# A minibinder against a putative sensory transduction regulator

The target was a putative bacterial sensory transduction regulator from Corynebacterium, possibly a single domain of it.

Target sequence: MSTEFPLVTPERLTHILAGYGVVPEIDGDYLAAELDGLFLLMQIQAPQVMRMAVIRENVPIAAERFPELEAWSGFSNRMSMFGKTVVGSDADSGVFVRRDCAFPIRNGASDEQLQEWIDAGFESAFELFDALRFDLNLP

Starting binder sequence: MNISDEEFEKMVEELLRVLRMMEKAKGEPSDPLMAFFLSFLFPDLDDEEQAAVLEEVRKIRKEEKKKKKK

Predicted structure:
Amino acid sequence: MSTEFPLVTPERLTHILAGYGVVPEIDGDYLAAELDGLFLLMQIQAPQVMRMAVIRENVPIAAERFPELEAWSGFSNRMSMFGKTVVGSDADSGVFVRRDCAFPIRNGASDEQLQEWIDAGFESAFELFDALRFDLNLP
Amino acid sequence: MNISDEEFEKMVEELLRVLRMMEKAKGEPSDPLMAFFLSFLFPDLDDEEQAAVLEEVRKIRKEEKKKKKK
């Protein structure tokens, strides 16, 4: 196996997240954090992939509109070139949206690649949440 | 086809790890998101497998909360 760049590690991810003002909880190859009321979960699935999920709780949509949100997420996923959207609901806790991304790490990653990947993951989530608010006419 | 007892225990343990990590990160219980975390961790589970793992994790989390209230 030929590796062009250093291995992806929780320490390297923590350094990049610090630039976002985020200090993650770490357990093995999992990292978890909160950023501006959103939740971040990262997983290093060695050796092949790093996964990143950004989760929004308490989406301000009435529970009876959940089928509309599901349809919207299906459309979003069919049109998306990057990432996957998952939606859910709970009768007591409300509506949730999650944006998933995965990045190839088999050959390691440079610091610039990691930065770009994490930036893209957050940007994908923020753009999704803005589009959701606009398309579903939410506050 | 069937999940072994060892695989089931591992899935329960992994979901508990993630729930506890998110609870620390959030400062509040993350239990409403457990199905999201499970589908993220083990996306290939069928509905019966998912329900079984979630039920076991709910039981464990419920017992943990009883202990904390004391």

All structures and effects described here came from computation, and none was measured by experiment.

## The binder's helices around the target's Phe39 and Tyr30

The first variant changed valine 18 to serine and lysine 26 to isoleucine, both in the binder's helix 1. It ranked far lower than the starting design and yielded no reliable model of the complex. Val18 had rested against the target's Tyr30 and Leu41, while Lys26 had lain along the target's Phe39 and formed a salt bridge with its Glu57. The pair put a polar group in a hydrophobic contact and removed a charge, and either could have contributed.

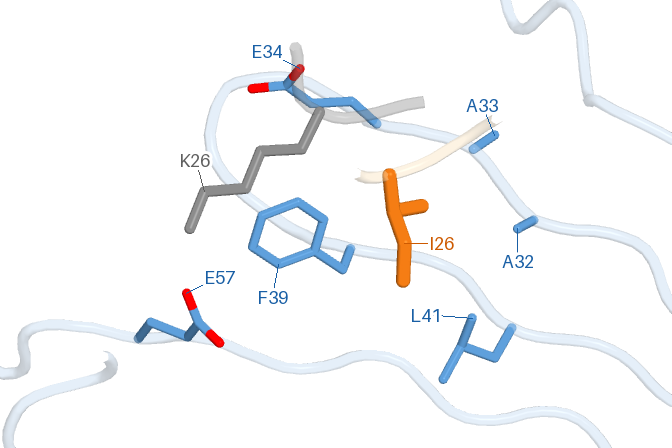
Lysine 26 to isoleucine near the target's Glu34, Phe39 and Glu57, with the old side chain in gray, the new one in orange and target residues in blue. Throughout, dashed lines are the polar contacts of just the one model drawn; the discussion ignores those that don't recur across predictions.

Replacing alanine 25 with valine, also in helix 1, left predicted binding essentially unchanged. Alanine had touched the target's Ala32 and Ala33, and valine reached Glu34 as well. There seemed to be room for a branched side chain but little reward for it, so alanine stayed.

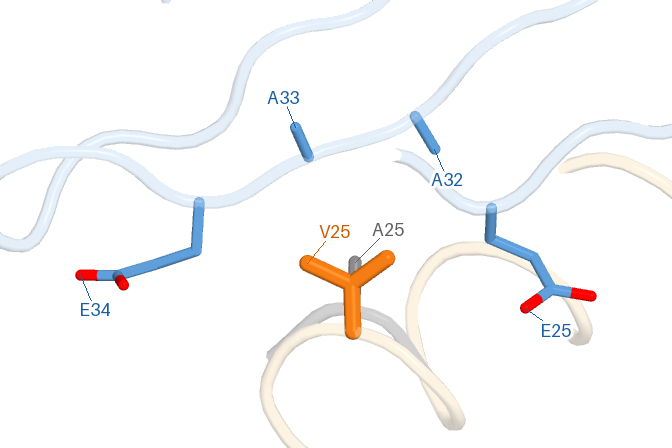
Alanine 25 to valine beside the target's Ala32, Ala33 and Glu34.

In helix 2, phenylalanine 37 to tyrosine was predicted to be deleterious. Phenylalanine had packed against the target's Leu41 and Ile55. Tyrosine kept Ile55 but exchanged Leu41 for Phe39, and the binder's Met22 and Ala25 lost touch with the target's Ala32. A hydroxyl is costly to bury without a hydrogen-bond partner, and it may have disturbed the surrounding fit.

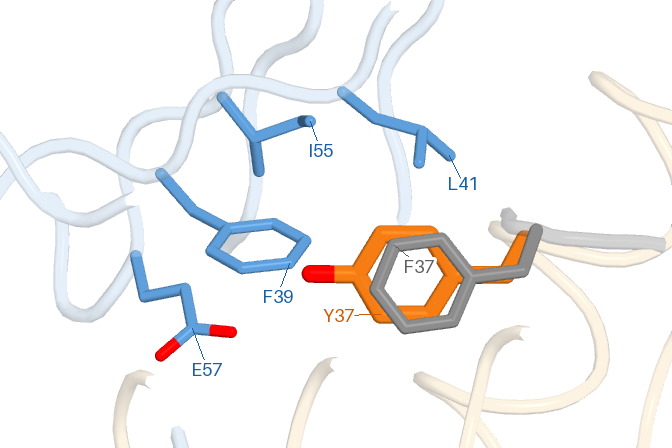
Phenylalanine 37 to tyrosine among the target's Phe39, Leu41 and Ile55.

The next variant combined glutamate 14 to arginine in helix 1 with leucine 41 to glutamate in helix 2. It came out far behind in the prediction, with no dependable binding position. Both original residues had packed on the target's Tyr30, and Glu14 had also hydrogen-bonded to it. Placing a carboxylate where leucine had covered an aromatic ring was a plausible cause, but its effect could not be separated from the charge reversal at position 14.

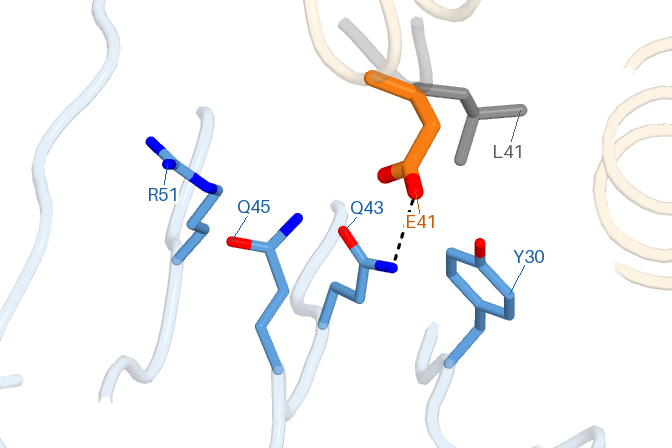
Leucine 41 to glutamate near the target's Tyr30, Gln43 and Arg51.

With valine 18 to alanine alone, predicted binding was greatly reduced, and the binder could not be placed with confidence. Alanine is nonpolar and suits a helix, so the likely problem was lost bulk against the target's Tyr30 and Leu41. Serine is similarly small, which could have been enough to explain the first variant. The starting design remained the best design so far.

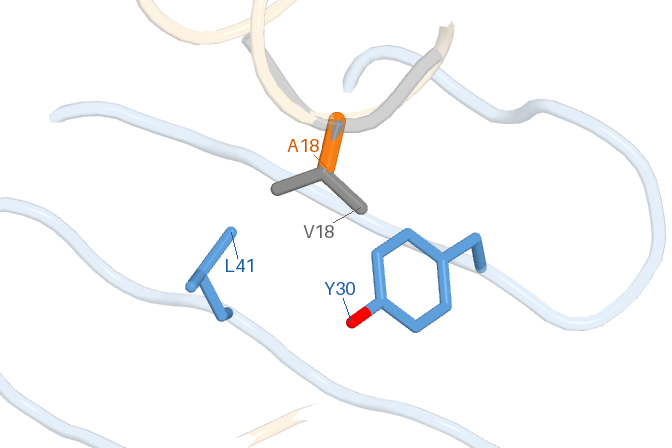
Valine 18 to alanine facing the target's Tyr30 and Leu41.

## The face of the target's strands

Methionine 21 to leucine in helix 1 was paired with phenylalanine 36 to methionine in helix 2. This variant ranked higher and became the best design so far. Leu21 kept methionine's contacts with the target's Ile26, Asp27, Tyr30, Leu31 and Ala32, and added Glu25. Met36 gave up the target's Gly88 and Val97 but retained Val86, Val87, Phe96 and a backbone hydrogen bond to Arg98. The less flexible leucine or the slimmer methionine might each have helped.

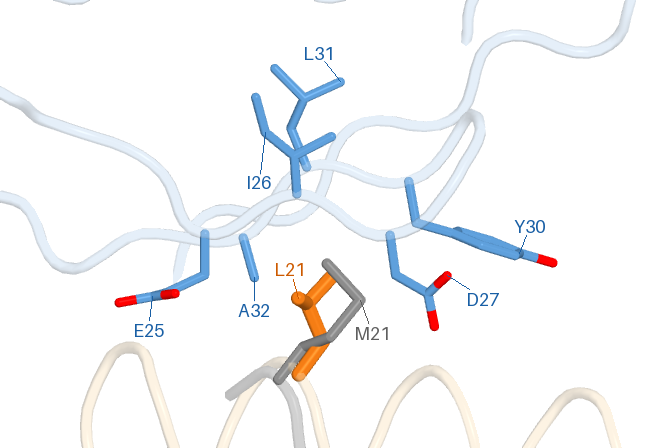
Methionine 21 to leucine against the target's Glu25, Ile26, Asp27, Tyr30, Leu31 and Ala32.

A variant carrying glutamate 14 to tryptophan and leucine 41 to threonine was predicted to bind far worse, and its placement was uncertain. Tryptophan replaced a hydrogen-bond acceptor for the target's Tyr30 with a bulky ring system, while threonine offered less nonpolar surface than leucine. As with the earlier pair at these positions, the surroundings of Tyr30 appeared sensitive, but neither replacement was isolated.

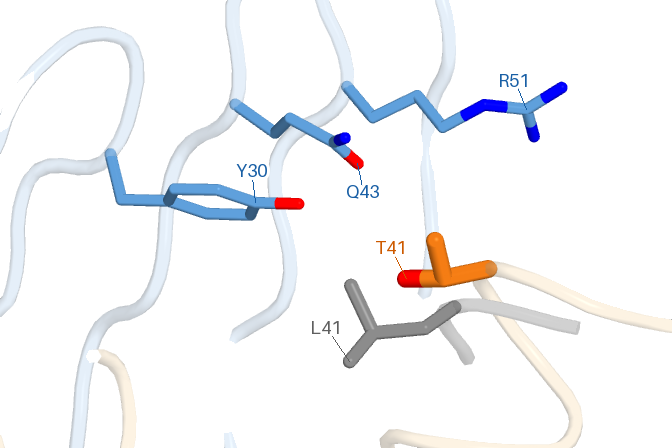
Leucine 41 to threonine near the target's Tyr30, Gln43 and Arg51.

Alanine 35 to proline and phenylalanine 40 to tryptophan, both in helix 2, together improved predicted binding, and both were carried forward. Trp40 kept the packing on the target's Leu41, Arg51, Ala53 and Arg98, along with the backbone hydrogen bond to Arg51. It left Asp100 and extended to Tyr30, Met42 and Gln43. Position 35 made no lasting contact before or after. The broader indole was an attractive explanation, although proline could also have helped by stiffening the backbone.

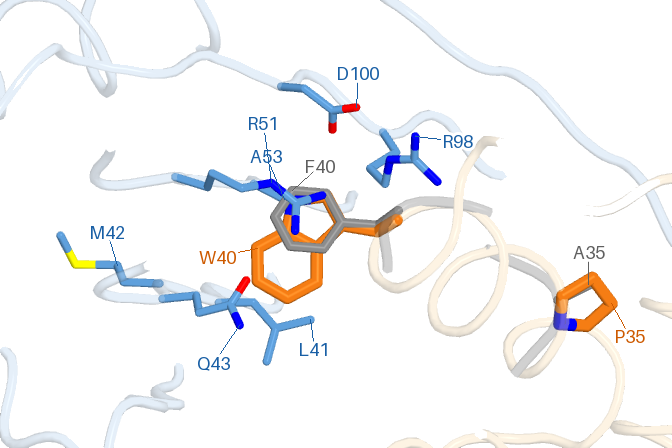
Phenylalanine 40 to tryptophan and alanine 35 to proline, shown with the target's Leu41, Gln43, Arg51, Ala53 and Arg98.

Changing methionine 36 to phenylalanine, the starting residue, was predicted to be neutral and was not kept. The ring spread over the target's Ile55, Gly88, Val97 and Arg98, while the binder's Lys26 lost contacts with the target's Glu34 and Gly37. This result suggested that Leu21 had supplied the earlier gain, though the binder had changed in the meantime.

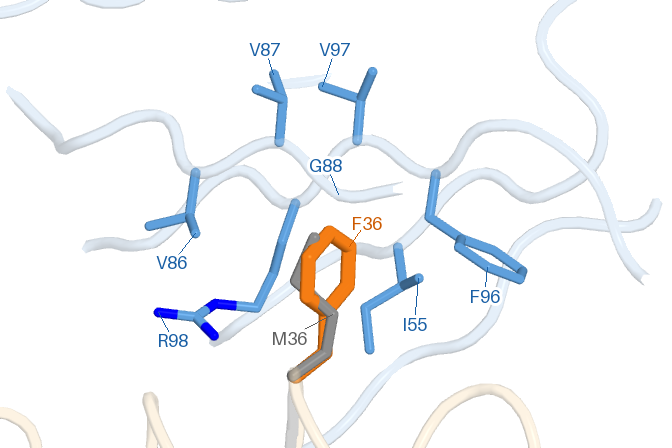
Methionine 36 to phenylalanine beside the target's Ile55, Val86, Gly88, Phe96 and Arg98.

Methionine 36 to alanine came out ahead in the prediction, giving a new best design so far. Alanine no longer reached the target's Val86 and Val87, but it touched Ile55 and Phe96 and preserved the backbone hydrogen bond to Arg98. Nearby, the binder's Pro32 gained a backbone hydrogen bond to the target's Ser93, and Pro35 met its Asp90. A small side chain may have let helix 2 settle more comfortably than either methionine or phenylalanine allowed.

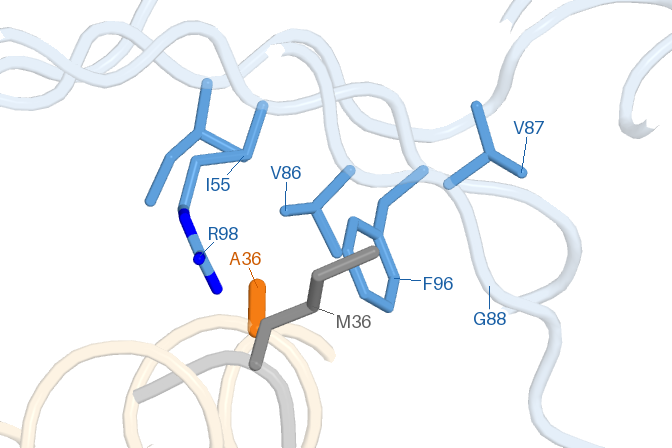
Methionine 36 to alanine near the target's Ile55, Val86, Phe96 and Arg98.

## The target's acidic edges and neighboring residues

In helix 3, arginine 58 to lysine ranked about level with the best design so far. Arginine had formed a salt bridge with the target's Asp90, and lysine paired with both Asp90 and Asp92. Exposed ion pairs compete with water, which may be why the added one brought no clear gain. Arginine was retained.

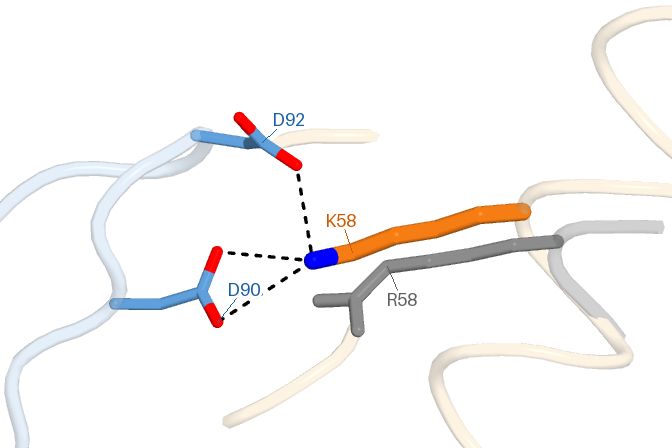
Arginine 58 to lysine beside the target's Asp90 and Asp92.

When leucine 21 to histidine was combined with methionine 22 to tyrosine, the design ranked far lower and had no well-defined binding position. Leu21 had covered much of the target's stretch from Glu25 to Ala32, and Met22 had packed on its Ala32, Phe39 and Leu41. Rigid rings bearing polar groups probably fitted poorly where aliphatic chains had sat, though either replacement could have been responsible.

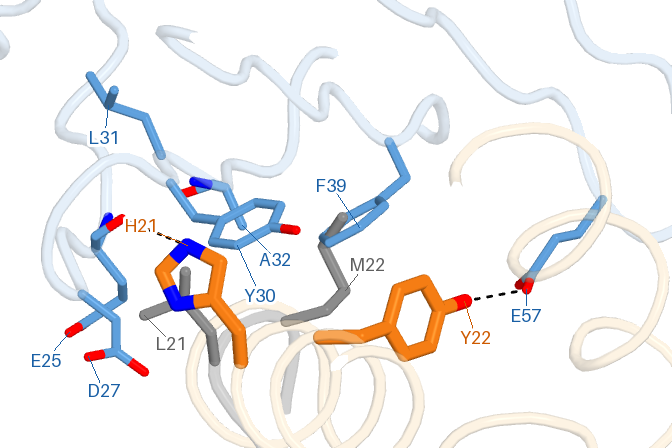
Leucine 21 to histidine and methionine 22 to tyrosine near the target's Asp27, Tyr30, Ala32 and Phe39.

Glutamate 14 to valine together with arginine 17 to leucine, both in helix 1, made little difference to predicted binding and was not adopted. Val14 lost the hydrogen bond to the target's Tyr30 and only grazed that residue. Leu17 still packed on Asp27 and Tyr30, but lacked arginine's salt bridge and hydrogen bond to Asp27. These polar links therefore seemed dispensable, which cast more suspicion on the earlier replacements of the binder's Leu41.

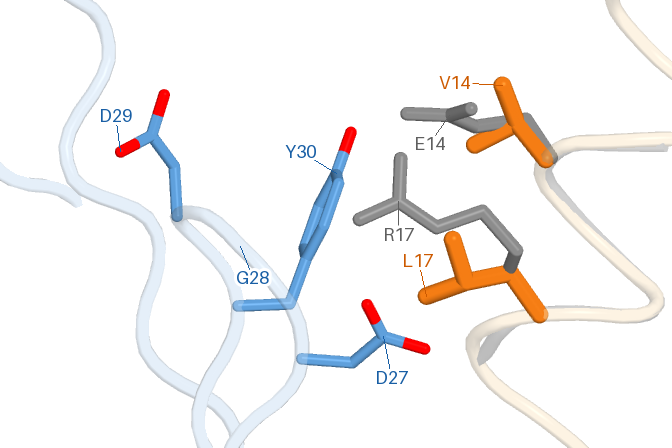
Arginine 17 to leucine and glutamate 14 to valine beside the target's Asp27 and Tyr30.

The variant with proline 32 to glutamine and leucine 33 to arginine, in helix 2, was predicted to bind worse. Gln32 lost the backbone hydrogen bond to the target's Ser93 but formed a hydrogen bond to its Asn58. Arg33 kept leucine's packing on the target's Phe39 and Glu57 and added a salt bridge with Glu57. The contacts did not explain the decline, though lost proline rigidity or a charge beside Phe39 might have mattered.

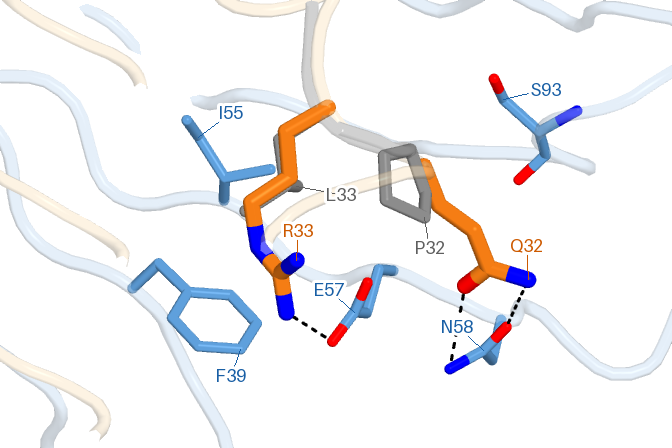
Proline 32 to glutamine and leucine 33 to arginine near the target's Phe39, Glu57, Asn58 and Ser93.

Glutamate 14 to glycine with lysine 26 to aspartate was predicted to be neutral, and the best design so far stood. Gly14 had no steady contact with the target. Asp26 still touched the target's Phe39, but gave up the salt bridge with Glu57 and sat close to the like-charged Glu34. Tolerance of such drastic replacements suggested that neither original side chain contributed much.

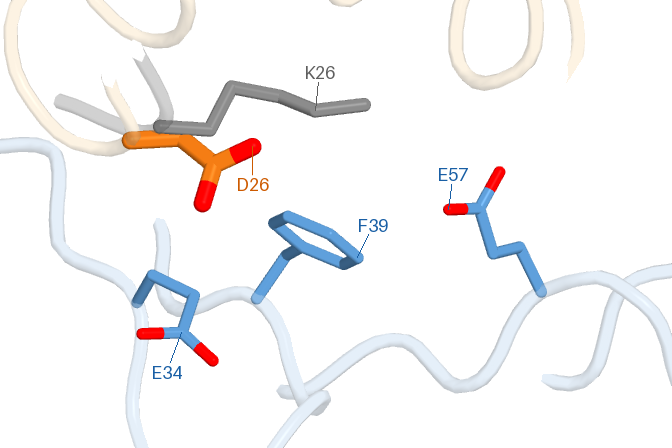
Lysine 26 to aspartate near the target's Glu34, Phe39 and Glu57.

## Helix 1 and its neighbors at the interface

Lysine 10 to glutamate, in helix 1, ranked about the same and was not kept. Neither side chain made a persistent contact with the target, so the reversed charge presumably had little to act on.

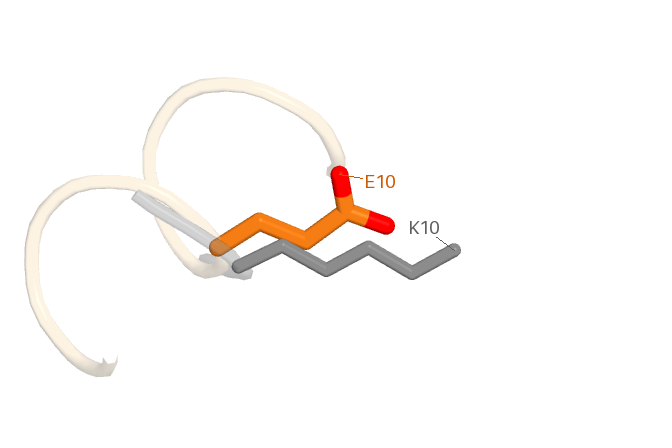
Lysine 10 to glutamate, with no target residue close enough to be drawn.

Predicted binding was also about unchanged by methionine 22 to alanine with lysine 26 to leucine, and neither was carried forward. Ala22 kept only the contact with the target's Phe39, losing Ala32 and Leu41. Leu26 packed on the target's Glu34 and Phe39 without a salt bridge. Methionine's bulk was apparently not essential, although the new leucine might have compensated for its loss.

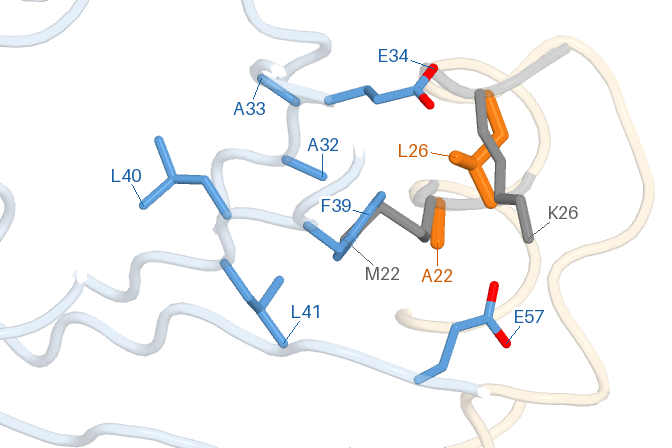
Methionine 22 to alanine and lysine 26 to leucine near the target's Ala32, Glu34, Phe39 and Leu41.

Leucine 21 to lysine and tryptophan 40 to glutamine were together predicted to be strongly deleterious, leaving no trustworthy model of the complex. Leu21 had lain across the target's Ile26, Tyr30 and Ala32, and Trp40 had spanned the surface from Tyr30 and Leu41 to Arg98. Making both polar probably removed much of the hydrophobic burial, but their separate shares were unknown.

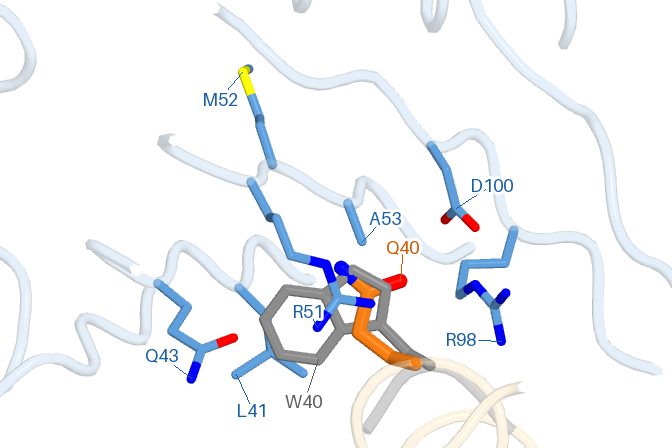
Tryptophan 40 to glutamine, with the variant laid onto the earlier design's pose, near the target's Leu41, Arg51, Ala53 and Arg98.

Lysine 26 to arginine with arginine 58 to alanine came out neither ahead nor behind in the prediction and was not adopted. Arg26 packed on the target's Glu34 and Phe39 but did not bridge to Glu57, and Ala58 lost the link to Asp90. Both salt bridges disappeared at no evident cost, consistent with the other outcomes at these positions.

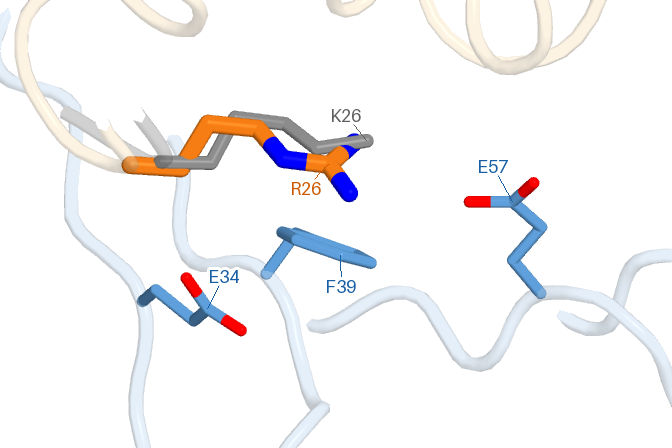
Lysine 26 to arginine near the target's Glu34, Phe39 and Glu57.

## The interface as a whole

The best design overall carried methionine 21 to leucine, alanine 35 to proline, phenylalanine 36 to alanine and phenylalanine 40 to tryptophan. It ranked far higher than the starting design, and its interface was predicted with confidence.

Final binder sequence: MNISDEEFEKMVEELLRVLRLMEKAKGEPSDPLMPAFLSWLFPDLDDEEQAAVLEEVRKIRKEEKKKKKK

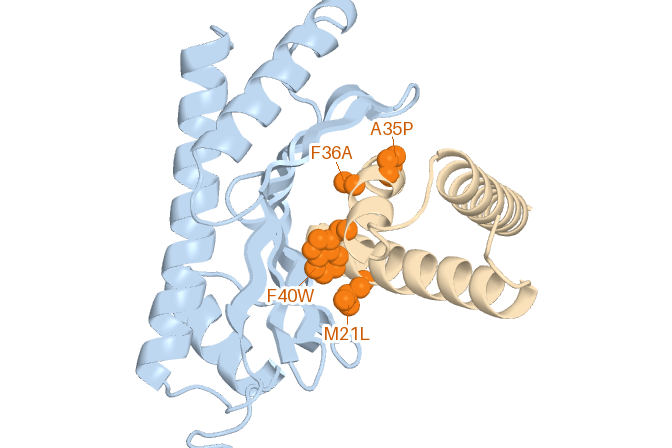
The whole final complex, with the target in pale blue, the binder in pale orange and the side chains that differ from the start as orange spheres.

The predictions favored a nonpolar binder face over the target's strands, centered on its Tyr30 and Leu41. On the binder, single replacements supported valine over alanine at 18, phenylalanine over tyrosine at 37, and a small alanine at 36, whose backbone bonded to the target's Arg98. Paired replacements pointed less directly to leucine at 21 and 41 and a broad tryptophan at 40. Pro32 and Leu33 were best left together, and Pro35 was never tested alone.

Binder positions 10, 14, 17, 25, 26 and 58 each accepted some change, as did 22 when shortened, and the peripheral salt bridges seemed to count for little. The predictions argued against shrinking Val18, adding bulk back at 36, or placing polar or charged side chains at 21, 37, 40 and 41.